User: Which surface does this nanobody cover? Its target is a phage tail assembly protein from Candidatus Hamiltonella defensa, possibly one domain of it.

Target: MKSIALSKPIKVHNETISVLDIQEPTFDQVEKFGIPFSYSERGDMRLDTRSALAYLPELAGIPRSSAQQLALHDVFVASMTLVGFF

Starting nanobody: QVQLVESGGRLVQTGGSLRLSCAASGDISNIISMGWFRQAPGKEREFVAAILWRIGIRYYADSVAGRFTISRDNAKNTVALQMNSLKPEDTAIYYCAATDRSNFFGTWSYWGQGTQVTVSS

In silico complex, binder last:
């Protein structure tokens, strides 16, 4: 598990949270959502944004509507945290 | 910190084969990916191949696809590059490289000293 401090708070079930706790993906989640990054022909790491966004509600234990409240900066930090589990 | 040491570079004939090896040491539990790059004289360094350390998915540059195979032995903390059907254009210094969980944006931050591969006609 990795915790990130949010730059902007979000609402989860009538609670306001400023810290997002991101769990390590399970085997079943990897099968469902795939690998959230790849390497280009030139060796550059490419984030698979659709895959990364699909992981976040499940890994953070929050509803999708709450994940949609995340500031773009916080989405990026969460996505890179997810990459770090692999 | 991760330390990488390549071995296996030598002179080979066109059409020949060669196996390079890269030994990783240090904080290897943090490695996400290992890979190979190469640099020919007067040219920019170019990507050759990469492998995801934990799950073994492999990536190749188009110029080597079908001829080169990257593999890993996590028990020995090594990555190998099997190079078949070698051409003079494959002549270069081959560098082992790694990314780890401390590298922001998946940057290739650890590099070996390189091993020379020369393919003669």
């Amino acid at each position: 598990m990795k915790s990130i401090a949010l730059s902007k708070p979000i609402k989860v079930h009538n609670e306001t949270i400023s810290v997002l706790d991101i769990q390590e993906p399970t085997f079943d989640q990897v099968e469902k959502f795939g690998i959230p990054f790849s390497y280009s022909e030139r060796g550059d790491m490419r984030l698979d944004t659709r895959s990364a966004l699909a992981y976040l509600p499940e890994l953070a234990g929050i509803p999708r509507s709450s994940a949609q409240q995340l500031a773009l900066h916080d989405v990026f930090v969460a996505s890179m945290t997810l990459v770090g589990f692999f | 910190q991760v330390q990488l040491v390549e071995s296996g570079g030598r002179l080979v004939q066109t059409g020949g084969s060669l196996r390079l090896s890269c030994a990783a040491s240090g904080d290897i539990s943090n490695i996400i990916s290992m890979g190979w790059f190469r640099q020919a004289p007067g040219k920019e360094r170019e990507f050759v191949a990469a492998i995801l350390w934990r799950i073994g998915i492999r990536y190749y540059a188009d110029s080597v696809a079908g001829r080169f195979t990257i593999s890993r032995d996590n028990a020995k903390n090594t990555v190998a590059l099997q190079m078949n059907s070698l051409k003079p254009e494959d002549t270069a210094i081959y560098y082992c490289a790694a990314t780890d969980r401390s590298n922001f944006f998946g940057t290739w931050s650890y590099w070996g000293q390189g091993t020379q591969v020369t393919v003669s006609s």

Expert: It covers the target's strand around Phe37 and Tyr39, the adjoining turn, and the largely helical stretch from Phe76 to Phe86. Numbering is sequential along each chain, without an antibody scheme. All structures and effects here are computed, and none is confirmed by experiment.

User: What comes of changing the binder's isoleucine 32 to tryptophan and serine 33 to isoleucine?

Expert: The pair is predicted to diminish binding sharply. In CDR1, Ile32 originally rests on target Phe86, while Ser33 hydrogen bonds to target Tyr39. The variant cannot be placed reliably, so crowding or the missing hydroxyl are only possible causes.

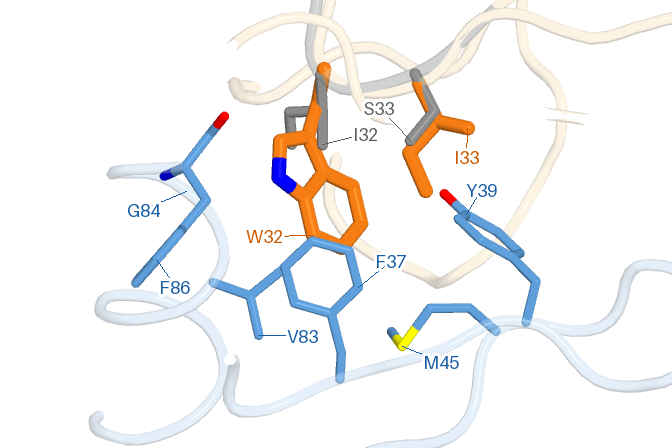
Isoleucine 32 to tryptophan and serine 33 to isoleucine are overlaid on the earlier pose near target Tyr39 and Phe86, with old side chains gray, new ones orange and target residues blue. Throughout, dashed lines are the polar contacts of just the one model drawn; a bond that most other predictions lack is treated as absent in the text.

User: And isoleucine 32 to leucine with threonine 99 to glycine?

Expert: This is predicted to boost binding, and both substitutions carry forward. Leu32 keeps target Phe86 and also reaches target Phe37, while CDR3 position 99 gives up a faint touch on target Tyr39. Leucine branches farther from the backbone and may fit those rings better, though neither substitution is tested alone.

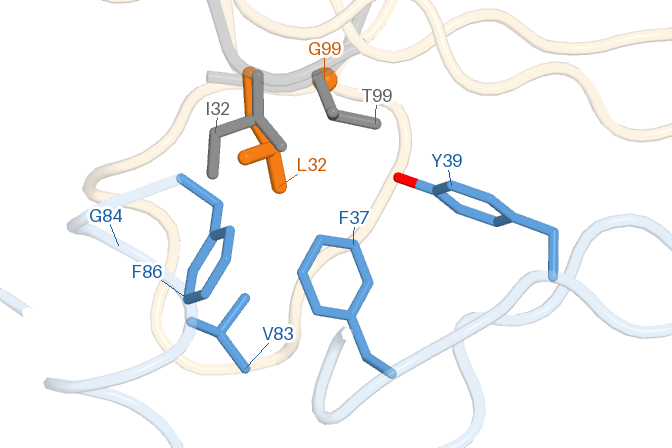
Isoleucine 32 to leucine and threonine 99 to glycine appear with target Phe37, Tyr39 and Phe86.

User: What about serine 33 to asparagine and glycine 106 to aspartate?

Expert: Predicted binding is greatly diminished, so neither stays. Asn33 still hydrogen bonds to target Tyr39 but stops packing against it, and Asp106 in CDR3 loses glycine's light touch on target Met45 and Met80. Despite gains elsewhere, Leu32 leaves target Phe37 and Phe86. A charge may be unwelcome beside the nonpolar methionines.

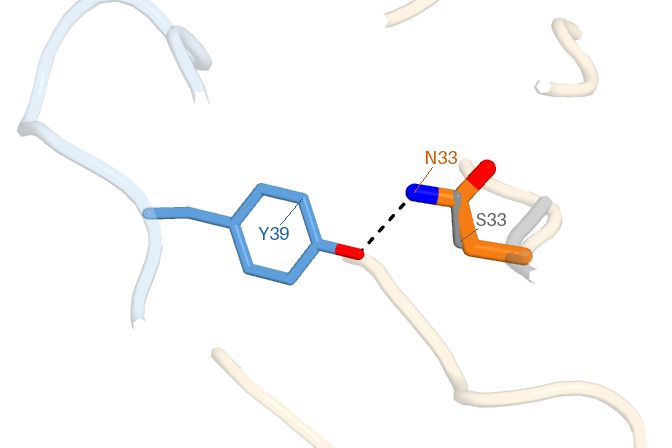
Serine 33 to asparagine is shown beside target Tyr39.

User: How does leucine 52 to phenylalanine fare with phenylalanine 104 to leucine?

Expert: Binding is expected to diminish steeply. In the best design so far, Leu52 in CDR2 lies against target Phe37, and Phe104 in CDR3 against target Phe76. Both replacements are still hydrophobic, suggesting that shape matters, but the variant has no trustworthy pose to inspect.

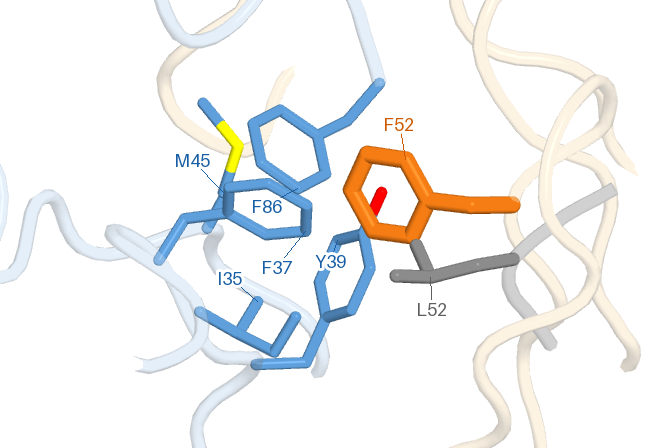
Leucine 52 to phenylalanine is drawn near target Ile35, Phe37 and Tyr39.

User: Suppose the round changes leucine 32 to glycine and phenylalanine 104 to proline?

Expert: That greatly diminishes modelled binding. Gly32 has no side chain to meet target Phe37 and Phe86, and Pro104 contacts target Met80 and Val83 instead of Phe76. Binder Ser33 also stops packing against target Tyr39. Lost hydrophobic contact and altered loop shapes could both contribute.

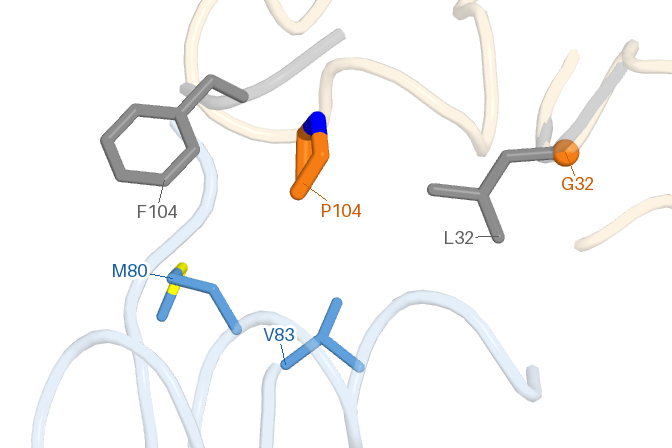
Phenylalanine 104 to proline and leucine 32 to glycine appear with target Met80 and Val83, the old binder overlaid on the new pose.

User: What follows from serine 33 to threonine and alanine 50 to serine?

Expert: Together they are predicted to diminish binding severely. Both original residues face target Tyr39, Ser33 hydrogen bonding to it and Ala50 in CDR2 just grazing it. The variant's placement is uncertain, so contacts cannot say which substitution is responsible.

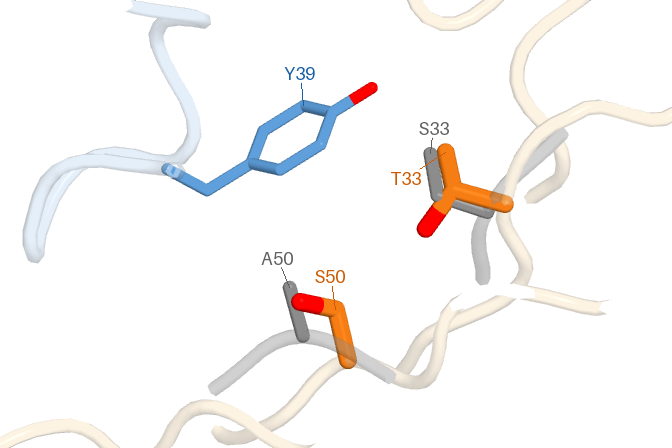
Serine 33 to threonine and alanine 50 to serine are shown with target Tyr39.

User: And leucine 32 to arginine with tryptophan 108 to proline?

Expert: Computed binding diminishes heavily. Arg32 meets target Met45 in place of Phe37 and Phe86. Trp108 in CDR3 packs against target Tyr39 and hydrogen bonds to the backbone of target Gly43, whereas proline only brushes Gly43. Proline has neither a broad aromatic face nor a hydrogen bond donor, which may explain part of the loss.

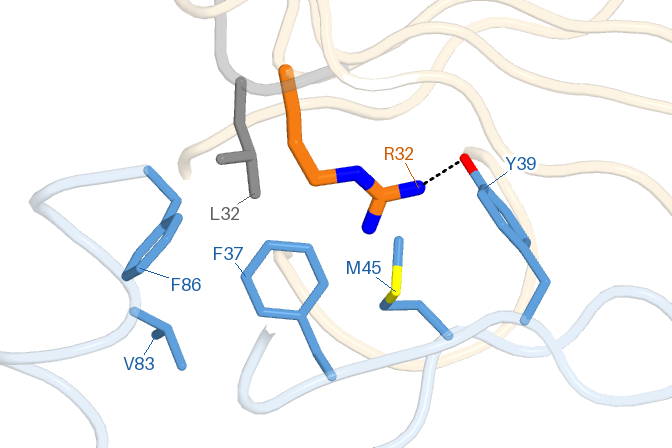
Leucine 32 to arginine is drawn among target Phe37, Met45 and Phe86.

User: What about leucine 52 to histidine and tyrosine 59 to threonine?

Expert: The prediction is for much diminished binding, with no dependable pose. Beforehand, these CDR2 residues cover the target's strand, Leu52 at Phe37 and Tyr59 at Ser38 and Tyr39. A more polar histidine and a shorter threonine plausibly cover it less well.

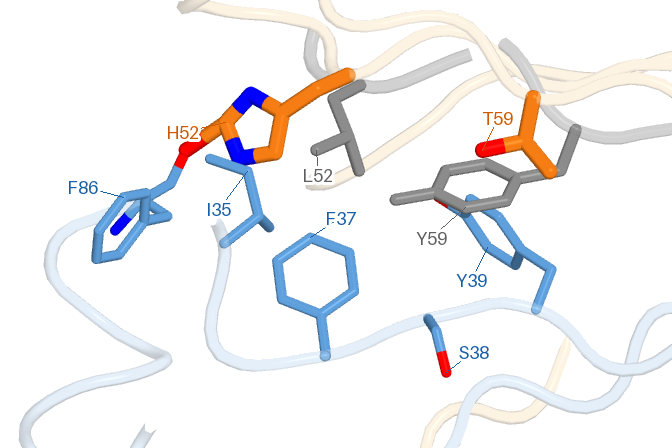
Leucine 52 to histidine and tyrosine 59 to threonine appear beside target Phe37, Ser38 and Tyr39.

User: How about leucine 52 to valine and isoleucine 55 to phenylalanine?

Expert: Predicted binding is essentially unchanged, and neither is kept. Val52 retains target Phe37. Phe55 in CDR2 extends from target Ile35 to Val30 and Phe86, and binder Tyr59 gains a hydrogen bond to the backbone of target Phe37. The added contacts bring no clear net benefit.

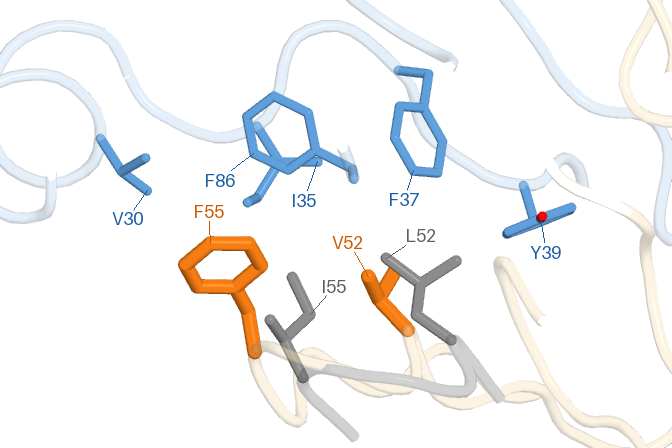
Isoleucine 55 to phenylalanine and leucine 52 to valine are shown with target Val30, Ile35, Phe37 and Phe86.

User: What do arginine 101 to tyrosine and phenylalanine 104 to aspartate do?

Expert: They are expected to diminish binding greatly. In CDR3, Tyr101 rests on target Gly84 but lacks arginine's hydrogen bond to its backbone, and Asp104 loses target Phe76. The missing bond, or a negative charge near a nonpolar helix face, could be the cost.

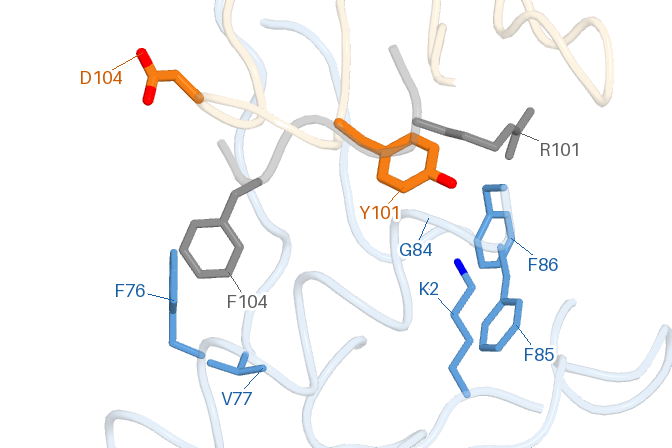
Arginine 101 to tyrosine and phenylalanine 104 to aspartate are drawn with target Phe76 and Gly84.

User: And asparagine 30 to serine with phenylalanine 104 to arginine?

Expert: Predicted binding gets a boost, making this the best design so far. Position 30 in CDR1 has no lasting target contact before or after. Arg104 trades packing on target Phe76 for glancing contact with Phe76, Val77 and Met80, while binder Arg101 gains packing on target Gly84. These contacts do not clearly explain the gain.

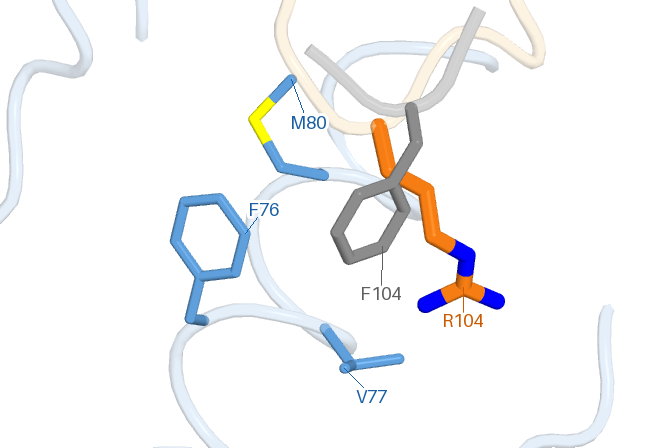
Phenylalanine 104 to arginine appears beside target Phe76, Val77 and Met80.

User: What happens with serine 33 to leucine and leucine 52 to valine?

Expert: Modelled binding diminishes sharply, and no reliable pose emerges. Leucine cannot supply Ser33's side-chain hydrogen bonding at target Tyr39, and valine shortens a residue now touching target Phe37 and Tyr39. Since Val52 is tolerated in an earlier pairing, Leu33 is the likelier cause.

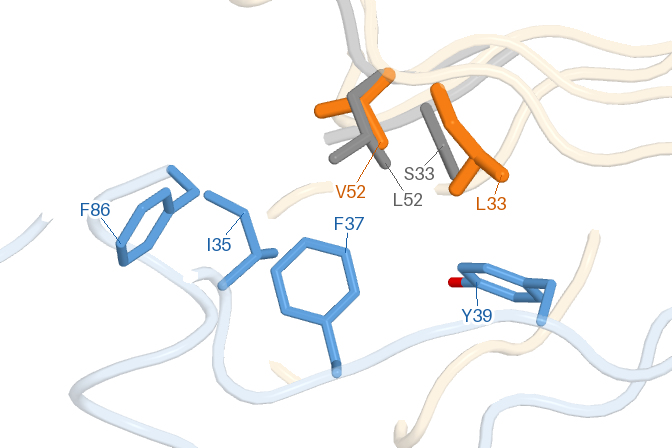
Leucine 52 to valine and serine 33 to leucine are shown near target Phe37 and Tyr39.

User: And isoleucine 55 to leucine with isoleucine 57 to leucine?

Expert: Expected binding stays about level, so neither carries forward. Leu55 firms up a light contact with target Ile35 and Phe86, while its CDR2 neighbour Leu57 loosens from target Ile35. The two shifts may cancel.

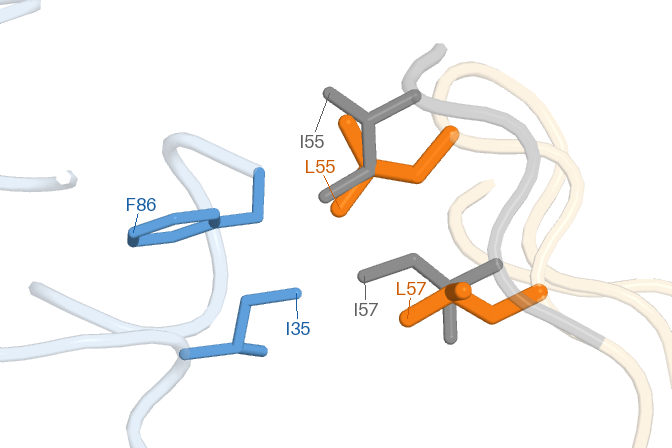
Isoleucine 55 to leucine and isoleucine 57 to leucine are drawn with target Ile35 and Phe86.

User: What about leucine 32 to serine and serine 33 to proline?

Expert: This round is predicted to diminish binding greatly. Ser32 exchanges packing on target Phe37 for a hydrogen bond to the backbone of target Phe86. Pro33 still touches target Tyr39 but no longer hydrogen bonds to it. The new contacts apparently cannot repay those losses.

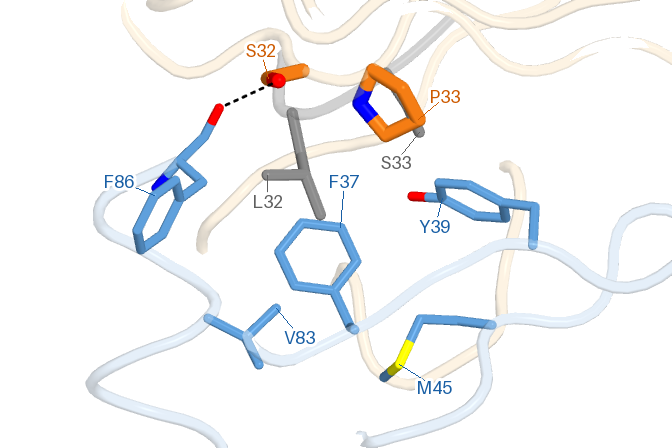
Leucine 32 to serine and serine 33 to proline appear with target Phe37, Tyr39 and Phe86.

User: How do serine 33 to phenylalanine and arginine 54 to tyrosine fare?

Expert: They steeply diminish computed binding, leaving the pose unresolved. Arg54 in CDR2 forms a salt bridge with target Glu24 and a hydrogen bond to the backbone of target Phe85. Tyrosine lacks that charge, and Phe33 replaces a small hydroxyl partner of target Tyr39 with a bulky ring. Either could matter.

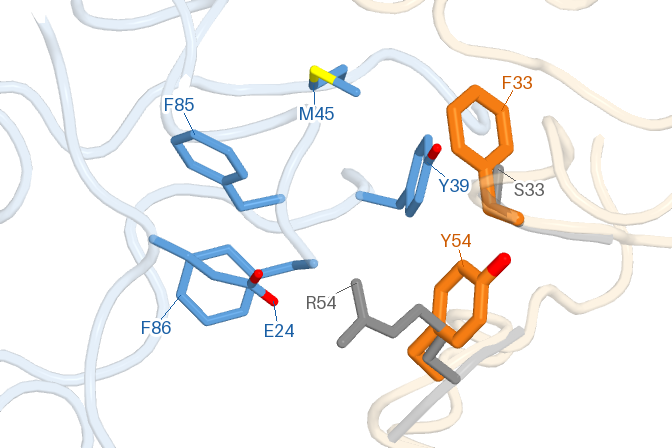
Arginine 54 to tyrosine and serine 33 to phenylalanine are overlaid on the earlier pose near target Glu24, Tyr39 and Phe85.

User: And serine 33 to threonine with glycine 99 to valine?

Expert: A boost in binding is predicted, and both are kept. Thr33 preserves the hydrogen bond and packing with target Tyr39, and Val99 adds packing there that glycine lacks. Binder Phe105 also gains contact with target Phe76. Thr33 fares badly in the earlier pairing with Ser50, so its effect may depend on its neighbours, or Ser50 may cause that loss.

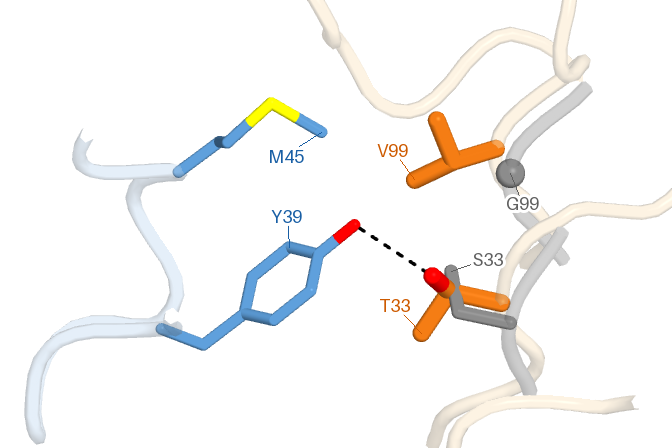
Serine 33 to threonine and glycine 99 to valine are shown with target Tyr39 and Met45.

User: Which design is best overall, and what does this target want?

Expert: The best carries Ser30, Leu32, Thr33, Val99 and Arg104, which together are predicted to boost binding greatly over the start.

Final nanobody: QVQLVESGGRLVQTGGSLRLSCAASGDISSILTMGWFRQAPGKEREFVAAILWRIGIRYYADSVAGRFTISRDNAKNTVALQMNSLKPEDTAIYYCAAVDRSNRFGTWSYWGQGTQVTVSS

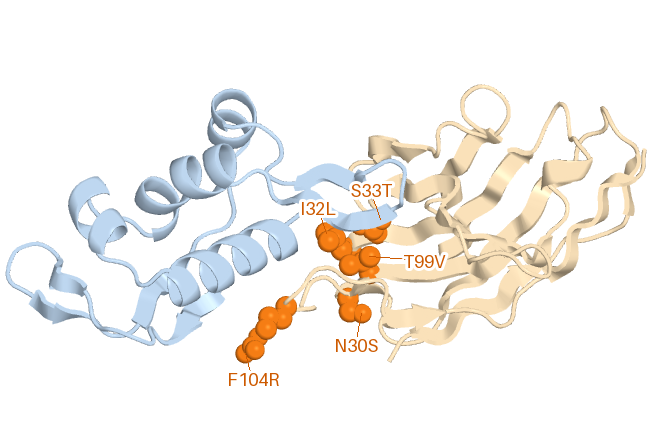
The final complex shows the target in pale blue and the binder in pale orange, with side chains that differ from the start as orange spheres.

The predictions favor enclosing target Tyr39 with a small hydroxyl residue at binder position 33, supported by Leu52, Tyr59, Val99 and Trp108. They favor leucine at binder position 32 against target Phe37 and Phe86. Around this core, binder Arg54, Arg101 and Trp108 hydrogen bond to the target's backbone, Phe105 covers target Phe76, and framework Phe47 and Asp62 meet the target's turn. Binder positions 55 and 57 appear to tolerate the hydrophobic swaps tried, and 104 need not be aromatic.

The predictions disfavor residues other than serine or threonine among those tried at 33, glycine, serine, arginine or tryptophan at 32, rings at 52, and aspartate at 104 or 106. Because every substitution comes paired, these preferences remain inferences.